# Shaping a minibinder against a DUF306 protein

The target is a DUF306 domain-containing protein from Sorangium cellulosum, and the sequence used here may be just one domain of it.

Target sequence: MLALLLAIPCYGVPVTASEHDRLASNRLAGTQWVLVSFVEGTTESALPQGTNSTLKFSAGEPPLASGHAGCNWYHGSYRVERDRLSFGPIATTRMACLSEATAQHEPRYLRALETAGVFEVTPGRLTISYGEGRGVLVFRRA

Starting minibinder, 77 residues: MEDRTLYLAEIYRMELEGKTYYGVFLHENPNDHSDPFPSALENPDGSFAEFDTRDEALAELKRRGIPYTIHPDARLR

This is the structural model for those sequences.
């Protein structure tokens, strides 16, 4: 008779599970950021006057991101693997932007998130490469 | 103190790849209407909560016992 083998969870092995948890730590979880600029080559572009973009990384499981893109709110899943960041499909609100500059900024920001790659984080600064290294989003801590 | 934070709730029509639904954003400071860091309401499995109508979104907030007030811009006008 085949006994019900509820396998002991492999992650129950103290040494191995502890090391994997530490190596897989998510340094972005629970952090909140305000976009400062886009940097492409030698050009740094500030946001249009009166425009804000924000990025909040949840600490939960699954990892979820949300924020303000300019005039619309957005959310999507995120994944951190070592120094790389990626986002799942990003849902947005559908409000009309009050200015043309903000209306042009918002899709630029959201497309940068959709093509995110290498990131660097310090206590006060987050940078996210986008477009396969074409540019960098520069954030300050909120 | 009890966990009775009064949230400022915004209910928005969301779009993802041609599909539309309503989502809820909760601001922990109801007196700060410019708060840029609301939390999106989540399902128990951690995914974002999606509603077919604003009334269903409101009903879910009430069902969960989340004390809230509605952002003036998020009300039907």
């Amino acid at each position: 008779m085949l006994a019900l083998l509820l396998a002991i969870p492999c992650y129950g092995v103290p040494v191995t599970a502890s090391e994997h948890d530490r190596l897989a730590s998510n340094r972005l979880a629970g952090t909140q950021w305000v976009l400062v600029s886009f940097v492409e080559g030698t050009t740094e572009s500030a946001l249009p006057q009166g425009t804000n973009s924000t990025l909040k990384f949840s600490a939960g499981e699954p990892p979820l991101a949300s924020g303000h893109a300019g005039c619309n709110w957005y959310h999507g899943s995120y994944r951190v693997e070592r120094d790389r960041l990626s986002f799942g499909p990003i849902a947005t609100t559908r409000m009309a932007c009050l200015s043309e500059a903000t209306a042009q900024h918002e899709p630029r920001y959201l497309r940068a998130l959709e093509t995110a790659g290498v990131f660097e984080v310090t206590p006060g600064r987050l940078t996210i490469s986008y477009g396969e290294g074409r540019g960098v989003l520069v954030f300050r801590r909120a | 103190m009890e966990d009775r934070t009064l949230y400022l709730a915004e209910i928005y029509r969301m779009e993802l790849e041609g599909k539309t639904y309503y989502g809820v954003f909760l601001h922990e400071n109801p007196n700060d209407h410019s708060d840029p860091f609301p939390s999106a309401l989540e399902n128990p499995d951690g995914s974002f909560a999606e509603f077919d109508t604003r009334d269903e979104a409101l009903a879910e907030l009430k069902r969960r016992g989340i004390p809230y007030t509605i952002h003036p811009d998020a009300r039907l006008r």

The site spans several target strands and their neighboring loops. The strands present the rings of Trp73 and His75, along with Thr54, Lys56 and Leu64, while a loop contributes the stretch from Pro89 to Met95. The binder meets this surface with two strands and loops of its own.

Each round applies one or more substitutions to the running best and is judged against it. All structures and outcomes here are computed, and none has been measured.

## The binder's strands and the target loop

Round 1 combines E10D + L16A + F48M. On the binder's first strand, Glu10 grazes target Trp73 and Leu16 rests on target Pro89 and Ala91. Binder Phe48, in a loop, covers target Leu64, His75 and Gly76.

The variant ranks worse and is set aside. It yields no reliable model of the complex, so lost hydrophobic contact is only a possible cause, and no single substitution can be blamed.

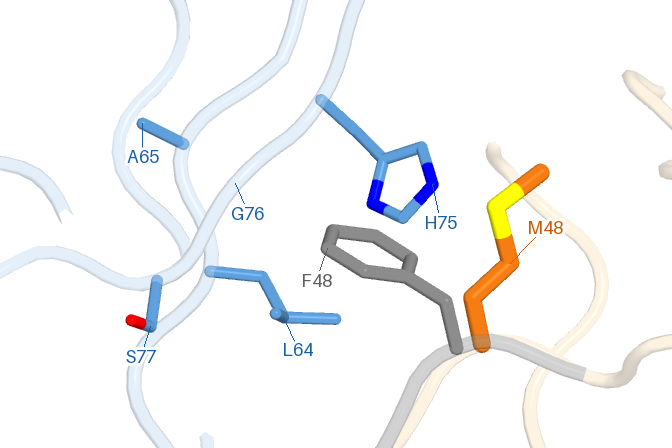
F48M beside target Leu64, Ala65, His75, Gly76 and Ser77, with the old side chain gray, the new one orange and target residues blue. The close-ups each come from a single predicted structure, whose polar contacts are dashed; the text follows the consensus of the predictions, so the two can differ.

Round 2 makes M14S on the first strand, where the methionine lies along target Ala91, Thr92 and Thr93.

Predicted affinity is far lower, and the starting design stays. The binder cannot be placed with confidence, but serine is probably too short and polar to replace methionine's long, nonpolar chain against this loop.

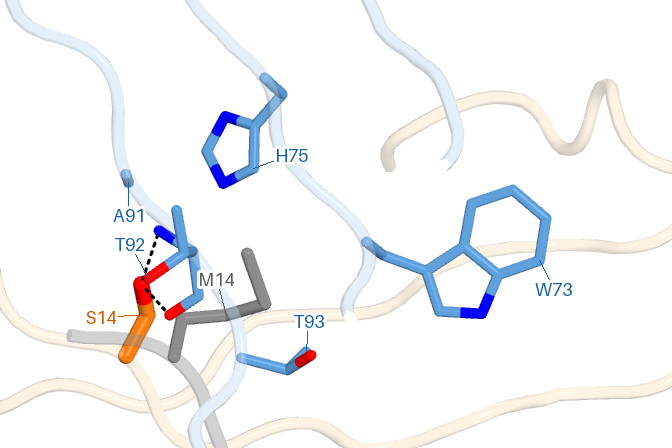
M14S with target Trp73, His75, Ala91, Thr92 and Thr93.

Round 3 pairs Y12F + G23S. Binder Tyr12, on the first strand, sits against target Trp73, Thr93 and Met95 and hydrogen-bonds to Trp73. Gly23, on the binder's second strand, has no consistent partner.

The pair ranks better and becomes the running best. Phe12 keeps the packing without the hydrogen bond, Ser23 brushes target His75, and binder Met14 now reaches that histidine too. The ring at position 12 seems to matter more than its hydroxyl, although either substitution could account for the gain.

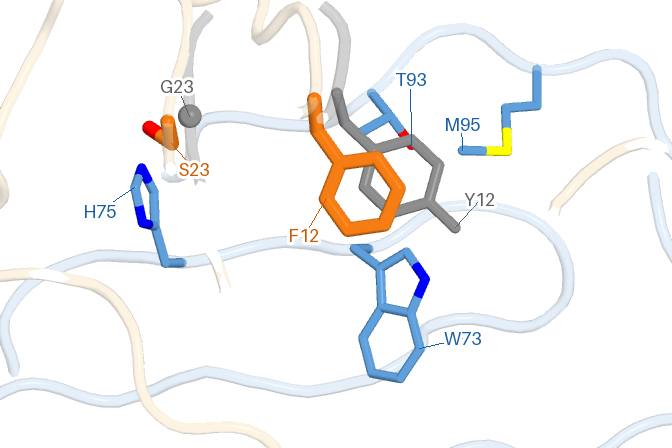
Y12F + G23S with target Trp73, His75, Thr93 and Met95.

## The binder's loops over the target strands

Round 4 alters loop residues with D35E + P36S + D45F. Binder Pro36 rests on target Thr54 and hydrogen-bonds to it through the backbone. Binder Asp35 only skims target Trp73, as Asp45 does target Glu61 and Pro62.

Predicted affinity decreases, so the set is dropped. Glu35 gains contact with target Val34 and a salt bridge to target Arg140, but Ser36 loses its hold on Thr54, Phe45 finds no lasting partner, and binder Phe12 leaves target Met95. The losses apparently outweigh the new ion pair.

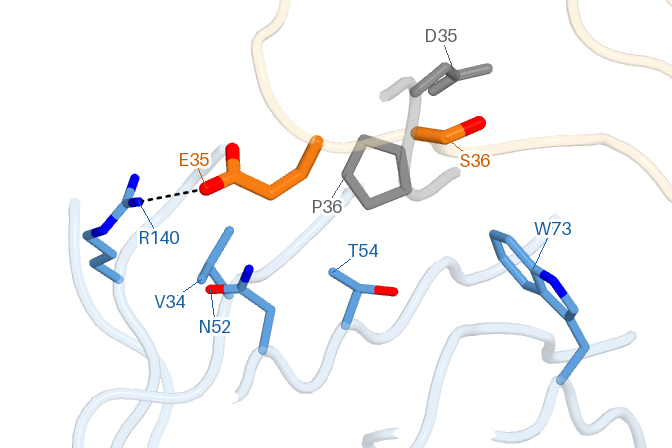
D35E + P36S with target Val34, Asn52, Thr54, Trp73 and Arg140, the old binder overlaid on the new pose.

Round 5 tries F48L, replacing the ring that covers target Leu64, His75 and Gly76.

The design ranks about the same, and Phe48 stays. Leucine still meets Leu64 and His75, and binder Tyr21 adds packing against His75, which suggests that an aromatic ring is optional here.

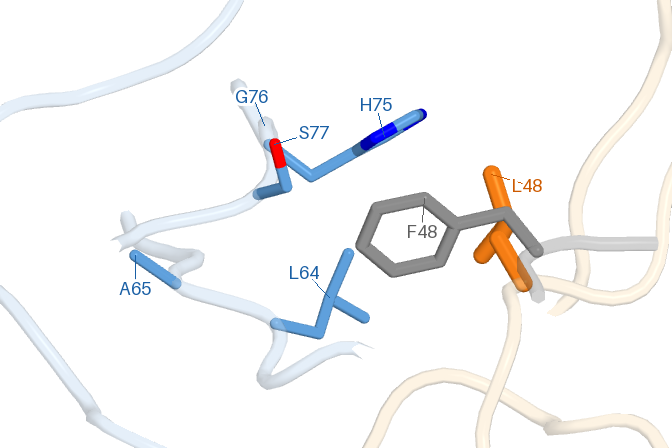
F48L with target Leu64, Ala65, His75, Gly76 and Ser77.

Round 6 makes P36V, changing only the proline that lies on target Thr54.

This is predicted to impair binding and is not kept. Valine preserves both the packing and the backbone hydrogen bond, and binder His27 gains contact with target Trp73, so the contacts do not explain the drop. Proline's rigid ring may help hold the loop in shape.

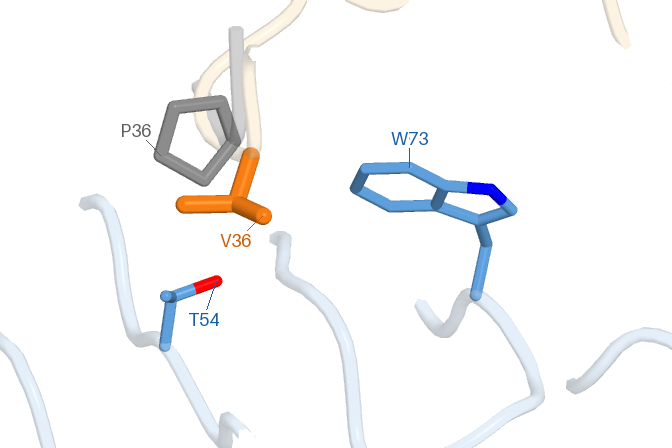
P36V with target Thr54 and Trp73.

## Around the rim of the interface

Round 7 brings L16S + A40F + E42L. Binder Leu16 leans on target Pro89 and Ala91. In the binder loop, Ala40 just reaches target His75 and Glu42 lies against target Leu64.

Predicted affinity increases, and all three are carried forward. Phe40 settles on target Ser66, Ser16 retains Ala91, and Leu42 only grazes Leu64. Binder Glu17, Tyr21 and His27 pick up target Pro89, Ala91 and Trp73, respectively. Meanwhile, binder Phe37 and Ser39 lose their hydrogen bonds to target Lys56, and Phe37 leaves target Trp33. The added packing plausibly repays these losses, but the credit belongs to the set.

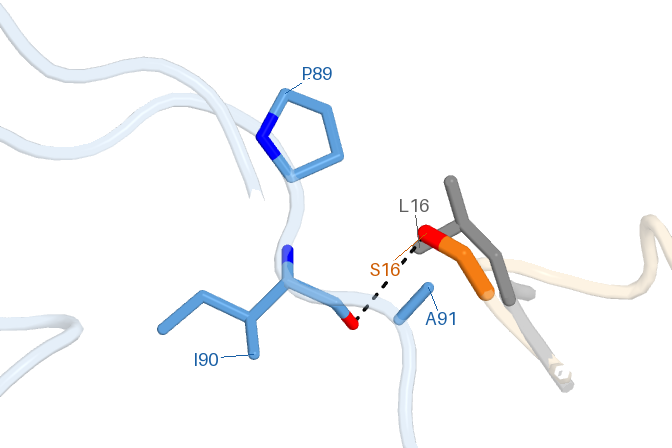
L16S with target Pro89, Ile90 and Ala91.

Round 8 tests S16Y + S47I + R77Y. Binder Ser16 contacts target Ala91, Ser47 skims target Pro62 and Leu64, and the binder's terminal Arg77 rests on target Met95.

Predicted affinity hardly moves, and the running best stands. Tyr16 spans target Ala91 and Pro89, and Ile47 meets Pro62, but binder Glu17 loses Pro89 and Tyr77 makes no stable contact. The gains and losses may simply cancel.

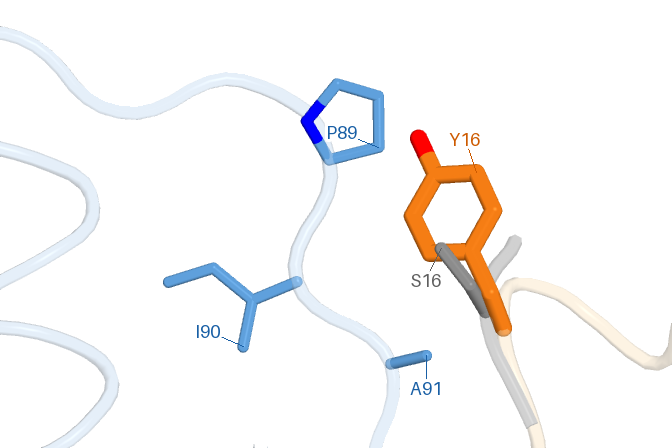
S16Y with target Pro89, Ile90 and Ala91.

Round 9 introduces S39D at a loop serine that lightly touches target Lys56.

The variant is about level by the score and is not adopted. Asp39 does form a salt bridge with Lys56. At a protein surface, such a pair often earns little more than it costs to pull water away from the charges, which may be the case here.

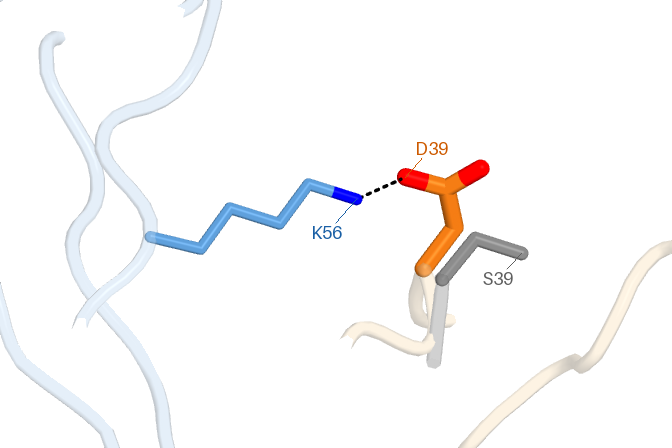
S39D with target Lys56.

Round 10 makes R4I near the binder's amino terminus, where the arginine has no regular contact with the target.

The ranking is essentially unchanged, and Arg4 remains. Isoleucine also finds no partner, so this position probably lies outside the interface. Binder His27 slips off target Trp73 at no evident cost.

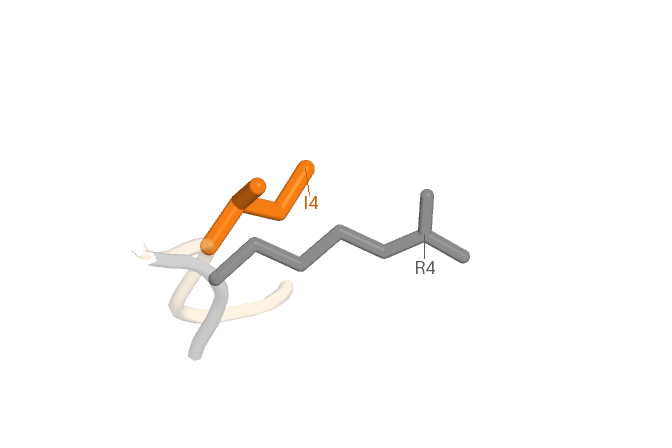
R4I, with no target residue near enough to draw.

## Across target Trp73, His75 and their neighbors

Round 11 combines F12M + F37N. Binder Phe12 lies against target Trp73, Thr93 and Met95, while Phe37 reaches from a binder loop to target Gln32, Thr54, Lys56 and Ala142.

The result is far inferior by the score and is discarded. Met12 keeps only Thr93, and Asn37 only Lys56. Target His75 now hydrogen-bonds to binder Ser23 instead of Tyr21. Losing the broad surfaces of the rings is the likely cause, though their shares cannot be separated.

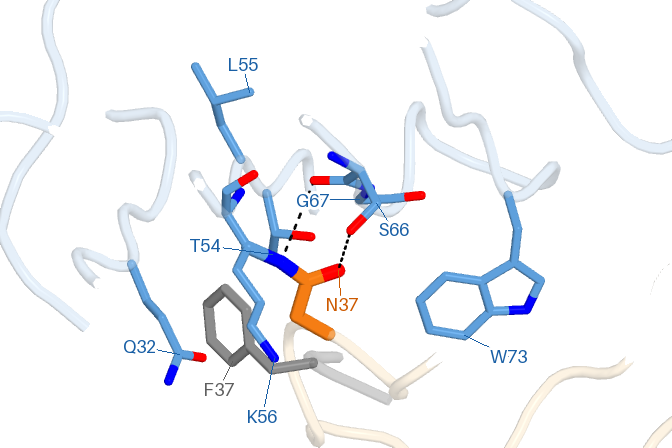
F37N with target Gln32, Thr54, Leu55, Lys56, Ser66, Gly67 and Trp73.

Round 12 applies M14H + P38I. Binder Met14 fits against target His75, Ala91, Thr92 and Thr93. Binder Pro38 sits on target Trp73, with a backbone hydrogen bond to target Lys56.

This variant ranks far worse, leaving the running best in place. No dependable pose emerges. Histidine is stiffer and more polar than methionine, and isoleucine lacks proline's backbone constraint, so either could spoil the fit.

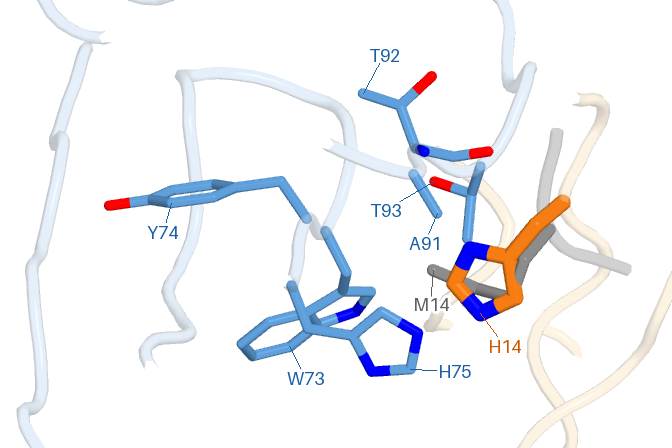
M14H with target Trp73, Tyr74, His75, Ala91, Thr92 and Thr93, the variant overlaid on the earlier design's pose.

Round 13 makes M14S in the current running best, where the methionine bridges target His75 and the Ala91 to Thr93 stretch.

Predicted affinity decreases sharply, and Met14 is retained. Serine makes only glancing contact with His75, Thr92 and Thr93. Binder Tyr21 loses its hydrogen bond to His75 and its contact with Ala91, and binder Arg13 comes near the similarly charged target Arg94. New contacts from binder Phe25 to Thr93 and Phe40 to His75 do not compensate. Methionine appears both to fill this space and to help position its neighbors.

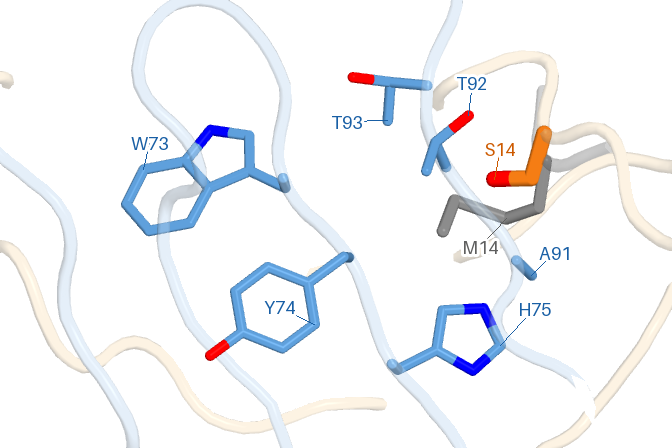
M14S among target Trp73, Tyr74, His75, Ala91, Thr92 and Thr93.

Round 14 uses F40Y to add a hydroxyl to the binder ring resting on target Ser66.

Predicted binding is much the same, so Phe40 stays. Tyrosine makes the same contact and gains no hydrogen bond, suggesting that the hydroxyl has little to do here.

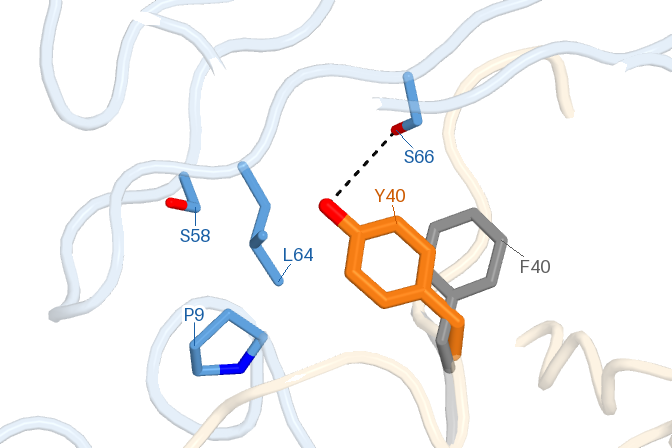
F40Y with target Pro9, Ser58, Leu64 and Ser66, the old binder overlaid on the new pose.

Round 15 tries H27W on the second strand, where the histidine lies against target Trp73.

The substitution is predicted to improve binding and joins the running best. Trp27 has the same partner, but its larger, less polar ring probably covers Trp73 more fully. As the only change, it can take the credit.

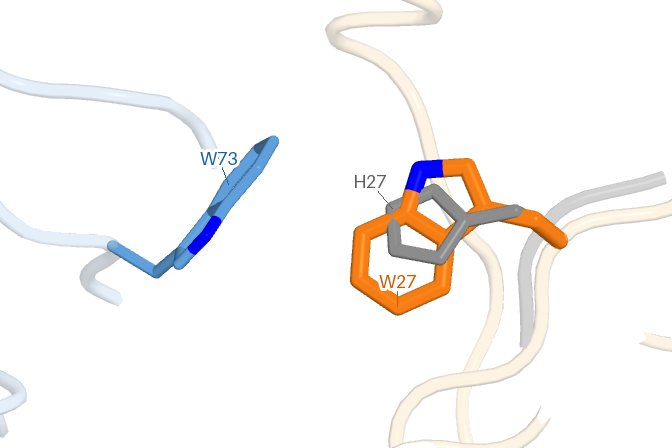
H27W with target Trp73.

Round 16 combines M14I + S16I + F48Y. Binder Met14 contacts target His75 and Ala91 through Thr93, binder Ser16 meets Ala91, and binder Phe48 covers target Leu64, His75 and Gly76.

Predicted affinity is lower, and the set is rejected. Ile16 and Tyr48 keep the earlier contacts, and Tyr48 adds a hydrogen bond to the backbone of target Ala65. Ile14, however, misses His75 and Ala91, and binder Tyr21 loses its links to both. The shorter, branched isoleucine is the likeliest cause, although it is not tested alone.

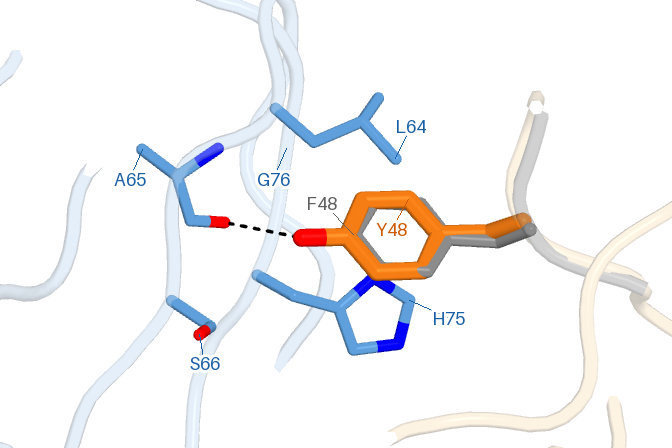
F48Y with target Leu64, Ala65, Ser66, His75 and Gly76.

## The whole interface

The best design overall comes from round 15 and carries Y12F + L16S + G23S + H27W + A40F + E42L. It ranks far better than the start, and its interface is confidently predicted.

Final sequence: MEDRTLYLAEIFRMESEGKTYYSVFLWENPNDHSDPFPSFLLNPDGSFAEFDTRDEALAELKRRGIPYTIHPDARLR

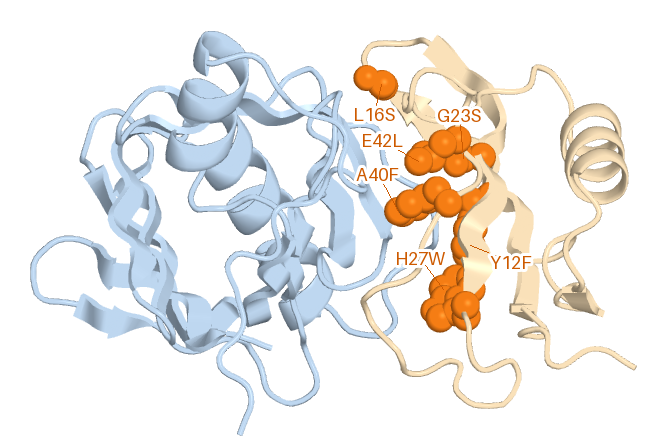
The final complex, with the target pale blue, the binder pale orange and side chains that differ from the start as orange spheres.

The predictions favor a binder that surrounds target Trp73 with rings: Phe12, Phe25, Pro38 and a tryptophan in preference to histidine at 27. They also favor a long, flexible methionine at binder position 14, reaching from target His75 to the Ala91 to Thr93 stretch. Nearby, binder Tyr21 hydrogen-bonds to His75, and binder Glu15 pairs its backbone with target Thr92 and its charge with target Arg94, though neither is tested by substitution.

In the binder's loops, the favored pattern is proline at 36, aromatic rings at 37 and 40, and a hydrophobic phenylalanine or leucine at 48. Binder positions 4, 16 and 39 appear more permissive. The models argue against shortening Met14, removing the rings at 12 and 37 together, replacing Pro36, or giving up close packing for an extra salt bridge or hydrogen bond.